Editing a minibinder against a Cytophagales NUDIX protein

The starting design is a 63-residue minibinder that lays two helices against a NUDIX domain-containing protein from Cytophagales.

Starting design: MTKFKDLTPEQQDEAVDRAVAMGKDYAVEMNGGKPSTHTEYMAVLKELGDPFLEQAVKEVAAQ

Target: MLSVMSEKDPKINAQELYGNRIRVRACGVCIENDRVLMIGHRAILGENTFWSPPGGGVELGEMAEDALRREFLEETGLEIEVGKLLLMNEFVNLPLHGIELFFVVKRVGGELTLGHDPEMNLGEQLIQKIEWLSLDEIKSLNLSEKHQFWQKFGSFNEIIA

Modelled complex:
Amino acid sequence: MLSVMSEKDPKINAQELYGNRIRVRACGVCIENDRVLMIGHRAILGENTFWSPPGGGVELGEMAEDALRREFLEETGLEIEVGKLLLMNEFVNLPLHGIELFFVVKRVGGELTLGHDPEMNLGEQLIQKIEWLSLDEIKSLNLSEKHQFWQKFGSFNEIIA
Amino acid sequence: MTKFKDLTPEQQDEAVDRAVAMGKDYAVEMNGGKPSTHTEYMAVLKELGDPFLEQAVKEVAAQ
């Protein structure tokens, strides 16, 4: 939403555009060879990378699975088949009321490449790397370095079964 | 008007840093002064950050 912005205070613009809305994101958990595909983001607190599964916002008129396919391709270069819904992560923490849907996904095409589009939103400008991480590597990350989703699973068998 | 893509890499890096700071401050203010988790701050930046990036680009271009 960078194409037309007013001269107003950015806090007022954020409230007018996004306030009093519930936001839905769709995220994909892609596991291959006992590793999961993760997006590394620029540090937002301190110096450490923040890791999360690929995904993004569902737009008005778009099905959640289609949003996930679009975002996964943009961020990783991979074409995916969307499988079961693992869980919903919901939080109410103003200014956000967010619902995040986590799906199991399987690569069906494409080649892994780090996506970048300099005309895109702040969220895309934060992405710095993409890697396959083992569960042991994820467990060794501090809570500030990974999406809180990863606190809910002790093994990949709980995800892919 | 100057767009993010028209900035030098160094200016782009600064604009992102400024936008992150603005978004974090906004989230703390709206949450009554309480900090959020890193997951929640990242969500704020990804979902609400575009006005902050636009403002940051203006500030960096004007220096």

The binder's second helix makes most of the contacts, meeting the target's hydrophobic F50, F91, L96 and L122 and its charged R23 and R25. The first helix touches target R42, K11 and P95. Below, edited positions belong to the binder, and the residues they touch belong to the target. All structures and outcomes are computed, with each design judged at its predicted interface, and none is measured.

1. The first design changes D to S at position 17, K to E at 24 and E to V at 40. D17 forms a salt bridge with target R42, K24 touches L45, and E40 rests on F91 and N93. Predicted binding is much weaker, with no reliable placement on the target. Losing the salt bridge may contribute, and the starting design remains the parent sequence.

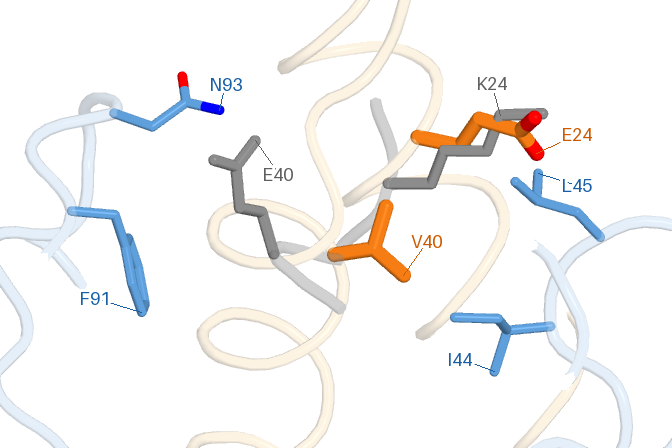
K to E at 24 and E to V at 40, overlaid on the parent pose near target L45 and F91, with old side chains gray, new ones orange and target residues blue. Only one of the repeated predictions is pictured each time, with dashes for its possible hydrogen bonds; the text goes by what most predictions agree on, which may be fewer bonds.

2. Next come V to A at position 44 and F to Y at 52, where the old residues touch target L96 and the P10, K11 and A14 patch, respectively. This design is predicted to bind more weakly. Its pose is uncertain, but alanine may leave a gap, or tyrosine's hydroxyl may be awkward to bury.

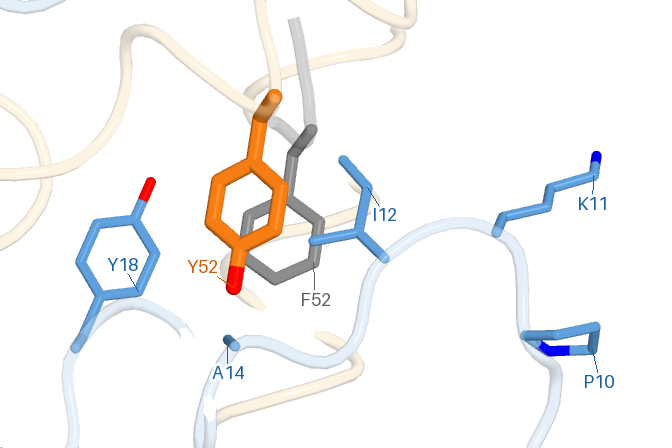
F to Y at 52, beside target P10, K11 and A14.

3. This design changes T to Y at position 39, E to Q at 40, K to L at 46 and G to K at 49. T39 and K46 hydrogen-bond to target Q148 and H41, E40 touches F91 and N93, and G49 grazes L122. Modelled binding weakens, and no dependable pose emerges. Lost hydrogen bonds or crowding could be responsible.

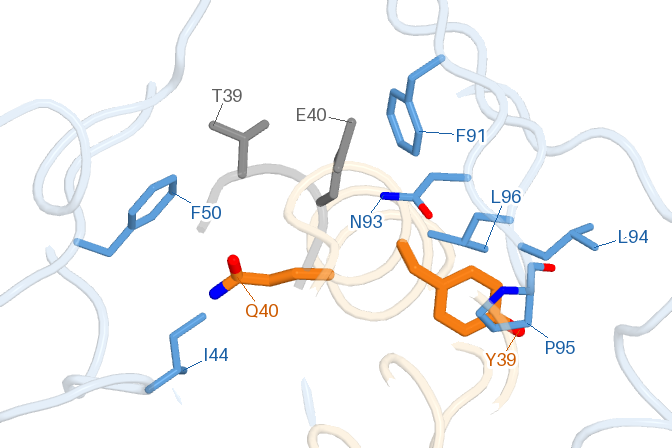
T to Y at 39 and E to Q at 40, overlaid on the parent pose near target F91 and N93.

4. Two charges enter: V to E at position 16, which touches target R42, and A to K at 43, which touches F91. The design is predicted to bind much more weakly. It cannot be placed reliably, though burying a lysine against an aromatic, hydrophobic patch could be costly.

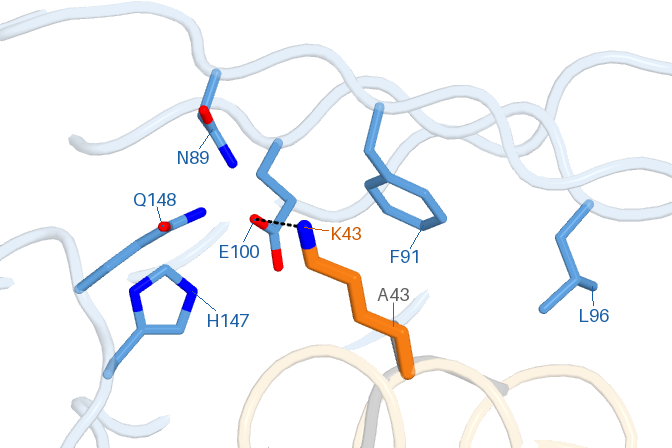
A to K at 43, near target F91, L96 and E100.

5. The edits are V to I at position 16, A to F at 43 and Q to H at 55, whose old residues touch target R42, F91 and P10, respectively. This design is predicted to bind more tightly and becomes the parent sequence. F43 reaches target R23, R25, F91, L96, G98 and E100, while I16 adds Q125 and H55 keeps P10. The ring probably fills space that alanine leaves empty, although its effect is not isolated.

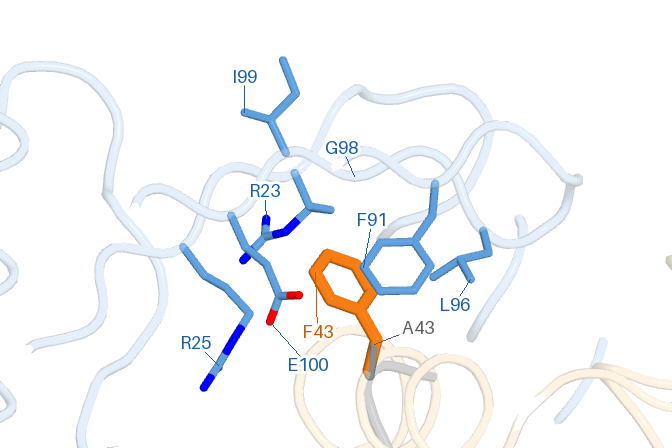
A to F at 43, among target R23, R25, F91, L96 and E100.

6. Here D to E at position 25 accompanies D to L at 50. D25 only brushes target K11, whereas D50 touches N121 and hydrogen-bonds to the L122 backbone. The prediction is weaker binding. E25 gains a salt bridge with K11, but leucine's side chain cannot make the hydrogen bond, which may matter more.

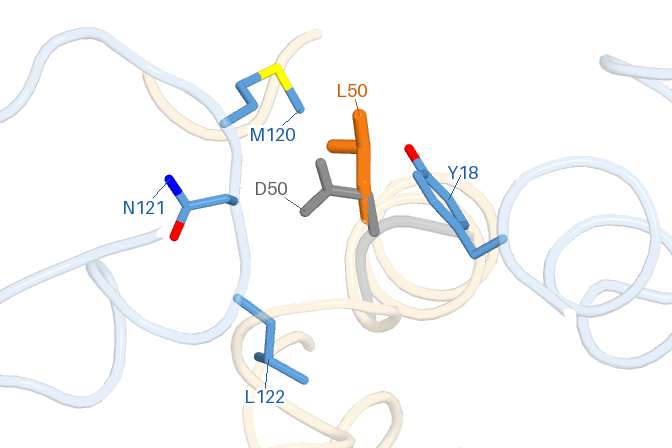
D to L at 50, near target Y18, N121 and L122.

7. The second helix takes H to S at position 38, T to S at 39, V to L at 44 and L to M at 48. H38 touches target L45, F50 and S144, T39 meets H147 and Q148, V44 grazes L96, and L48 rests on Y18. Predicted to bind more tightly, this design becomes the parent sequence. The serines preserve hydrogen bonds to target S144 and Q148, S39 adds F91, and M48 adds L96. Smaller polar residues may help seat the helix, while flexible methionine spans two neighbors.

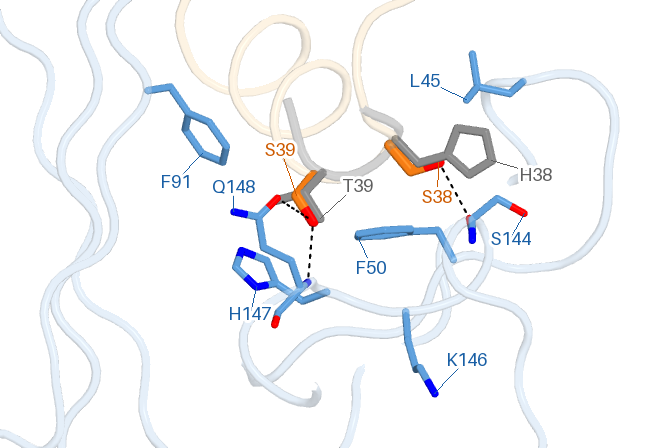
H to S at 38 and T to S at 39, near target F50, S144 and Q148.

8. This design combines D to S at position 13, T to R at 37, P to K at 51 and H to W at 55. D13 pairs with target R42, T37 skims F91 and Q148, P51 sits against N13, A14 and Y18, and H55 touches P10. It is expected to bind more weakly. R37 meets Q148 and W55 adds K8 and D9, but the salt bridge disappears and K51 trades proline's contacts for L17. Those losses may outweigh the gains.

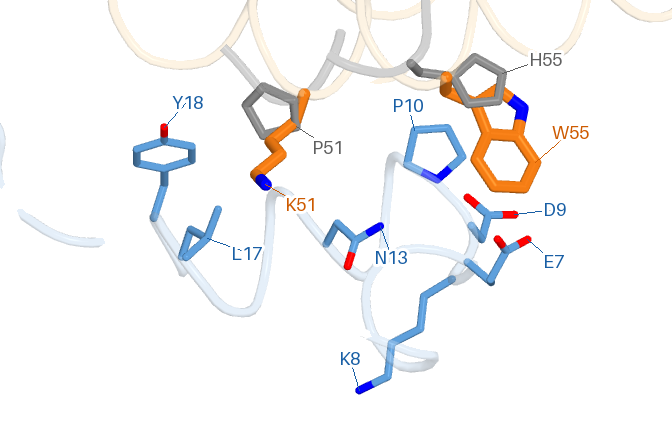
P to K at 51 and H to W at 55, near target P10, L17 and Y18.

9. The edits are I to D at position 16, which touches target R42 and Q125, and M to L at 48, which spans Y18 and L96. Computed binding is weaker. D16 hardly reaches the target, and L48 loses L96. Packing may matter more at 16 than an opposite charge near R42.

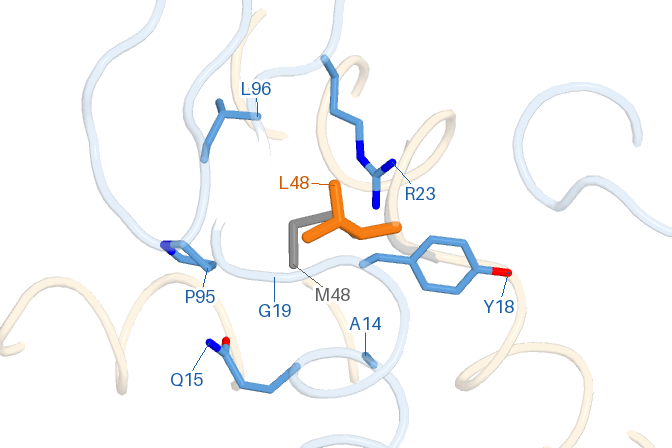
M to L at 48, near target Y18 and L96.

10. Next are K to F at position 5, E to N at 40 and E to Y at 47. K5 forms a salt bridge with target E119, E40 touches F91 and L96, and E47 pairs with both R23 and R25. The design is predicted to bind far more weakly. Y47 still touches the arginines and hydrogen-bonds to the G57 backbone, but that probably cannot repay the salt bridges lost at 5 and 47.

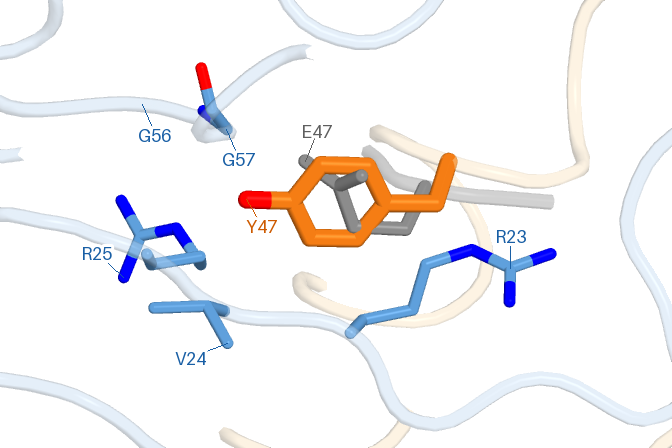
E to Y at 47, beside target R23, R25 and G57.

11. This design changes D to P at position 17, N to S at 31, M to Q at 42 and E to N at 47. Both acids pair with target arginines, N31 hydrogen-bonds to N93, and M42 nestles among H41, I44, F50 and L126. Predicted binding weakens sharply, leaving no trustworthy pose. Lost charges, a helix-disrupting proline and a polar group in a hydrophobic pocket are all plausible causes.

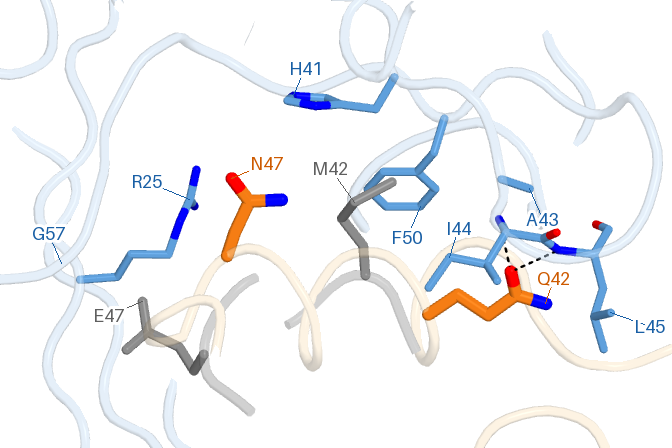
M to Q at 42 and E to N at 47, near target R25, I44 and F50.

12. The edits are Y to F at position 26, M to Y at 30, M to L at 48 and H to E at 55. Y26 hydrogen-bonds to target Q15, M30 covers N93, P95 and L96, M48 spans Y18 and L96, and H55 touches P10. Weaker binding is predicted. L48 keeps both partners here, so likelier causes are F26's missing hydrogen bond, Y30's shift toward L94 or E55's loss of contact.

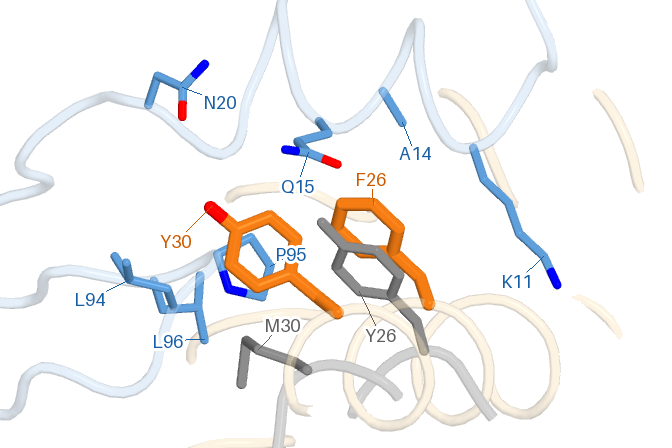
Y to F at 26 and M to Y at 30, near target Q15, L94 and P95.

13. This design takes F to Y at position 4, Q to A at 12, K to L at 24 and E to A at 29. F4 touches target P118 and Q125, Q12 has no lasting partner, K24 grazes L45, and E29 pairs with K11. Predicted binding is essentially unchanged, and the parent sequence stays. Y4 gains a hydrogen bond to Q125 while A29 drops the salt bridge, so the effects may be small or may cancel.

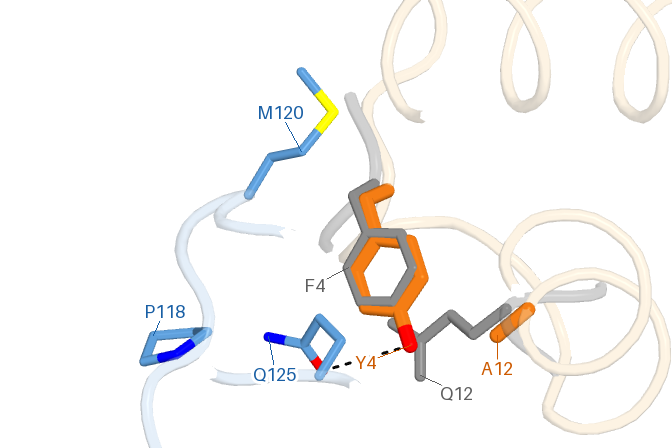
F to Y at 4 and Q to A at 12, with target P118, M120 and Q125.

14. Here D to E at position 25 joins F to L at 43 and E to M at 47. D25 brushes target K11, F43 occupies the pocket by F91, and E47 pairs with R23 and R25. The design is modelled to bind more weakly. E25 again bridges to K11, but L43 retains only F91 and E100, and M47 packs without salt bridges. An emptier pocket and lost charge pairing could both contribute.

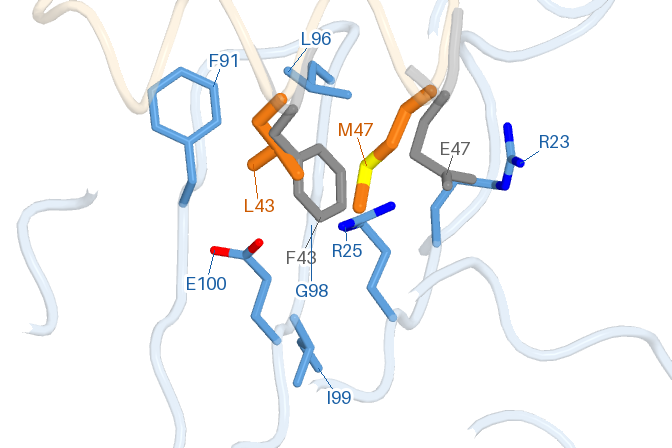
F to L at 43 and E to M at 47, near target R23, R25 and F91.

15. The edits are K to I at position 5, E to L at 47, D to R at 50 and E to Q at 54. K5 pairs with target E119 and E47 with R23 and R25, while D50 hydrogen-bonds to L122 and E54 skims N13. Binding is predicted to be much weaker. Q54 gains M120 and binder K46 finds target E75, apparently too little to replace the original salt bridges and hydrogen bond.

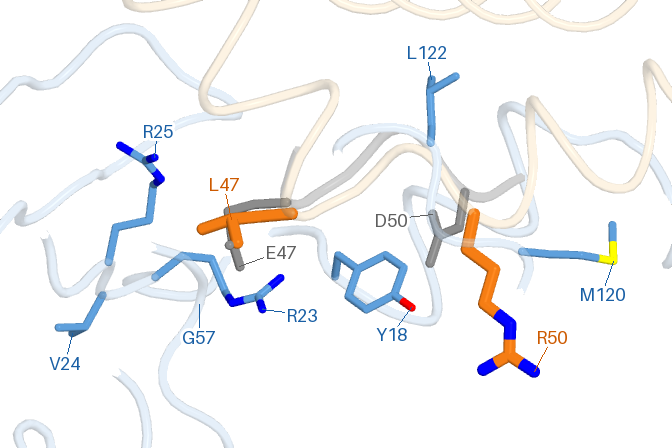
E to L at 47 and D to R at 50, near target R23, R25 and L122.

16. This design changes K to A at position 5, Y to H at 26 and S to L at 39. The old residues make a salt bridge to target E119 and hydrogen bonds to Q15 and Q148, respectively. It is predicted to bind far more weakly. Each new residue still touches the target, but those polar links vanish, suggesting that contact alone is insufficient.

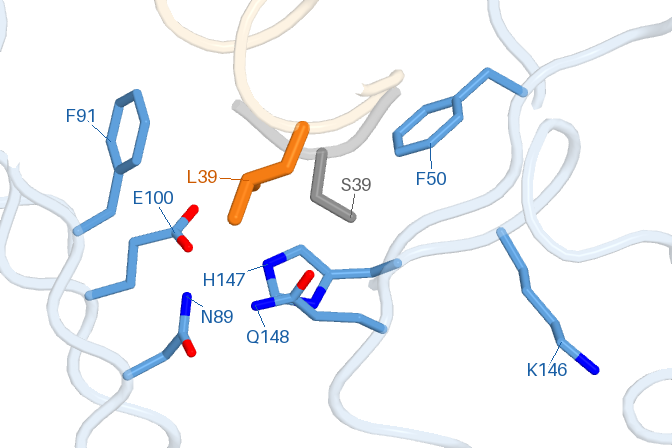
S to L at 39, near target F91, H147 and Q148.

17. Next come A to S at position 27, which has no stable target contact, and Y to F at 41, which lies against target I44 and L45. The design is predicted to bind more tightly and becomes the parent sequence. F41 keeps the same partners, S27 gains none, and binder K24 settles against target L45. Removing a hydroxyl may suit this hydrophobic patch, but the contacts do not clearly explain the gain.

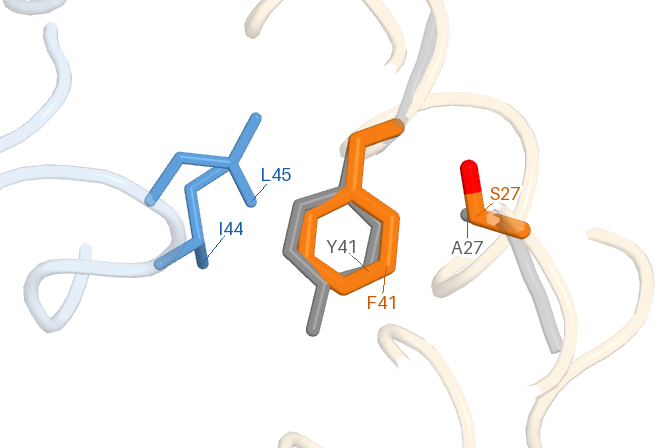
Y to F at 41 and A to S at 27, with target I44 and L45.

18. The edits are D to K at position 13, M to G at 30, S to N at 38 and M to L at 48. D13 pairs with target R42, M30 covers N93, P95 and L96, S38 hydrogen-bonds to S144, and M48 touches Y18, G19 and L96. Computed binding is much weaker. N38 keeps the hydrogen bond, so the lost salt bridge and reduced packing at 30 and 48 are likelier causes.

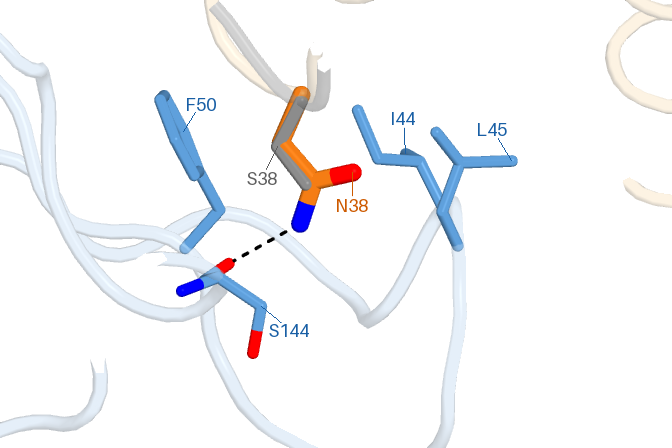
S to N at 38, near target L45, F50 and S144.

19. This design changes T to S at position 37, L to K at 44 and V to F at 57. L44 rests on target L96, while T37 grazes L45 and Q148 and V57 grazes M120. It is predicted to bind much more weakly. No reliable pose results, though a charge against hydrophobic L96 is a plausible problem.

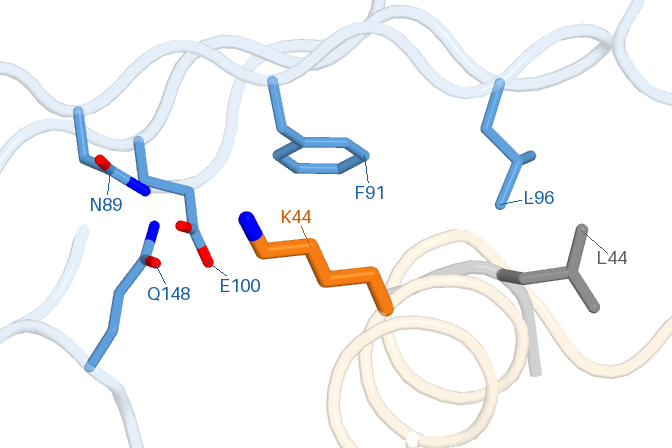
L to K at 44, near target F91 and L96.

The best design is number 17, which carries the edits from designs 5, 7 and 17 and is predicted to bind much more tightly than the start, with a confidently modelled interface.

Final design: MTKFKDLTPEQQDEAIDRAVAMGKDYSVEMNGGKPSTSSEFMFLLKEMGDPFLEHAVKEVAAQ

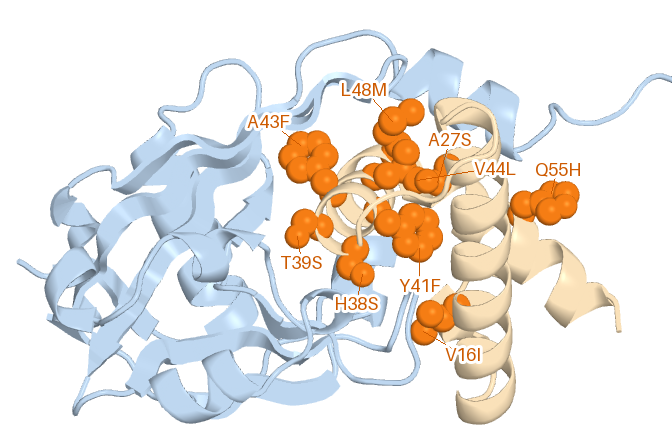
The final complex, with the target pale blue, the binder pale orange and side chains that differ from the start as orange spheres.

Because the edits come in groups, the preference at any one position is an inference. The predictions favor a second helix with an aromatic ring at binder position 43, filling the pocket by target F91, and an acid at 47 for target R23 and R25. They also favor small hydrogen-bonding residues at 38 and 39, hydrophobic side chains at 41, 42 and 44, methionine at 48, and aspartate at 50 for the target's L122 backbone. Elsewhere on the binder, they favor acids at 13 and 17 flanking a hydrophobic 16 against target R42, with lysine at 5, tyrosine at 26 and methionine at 30.

The predictions argue against charges at binder positions 16, 43 and 44, bulky residues at 39, and giving up the acid at 47 or 50, even when the replacement still touches the target.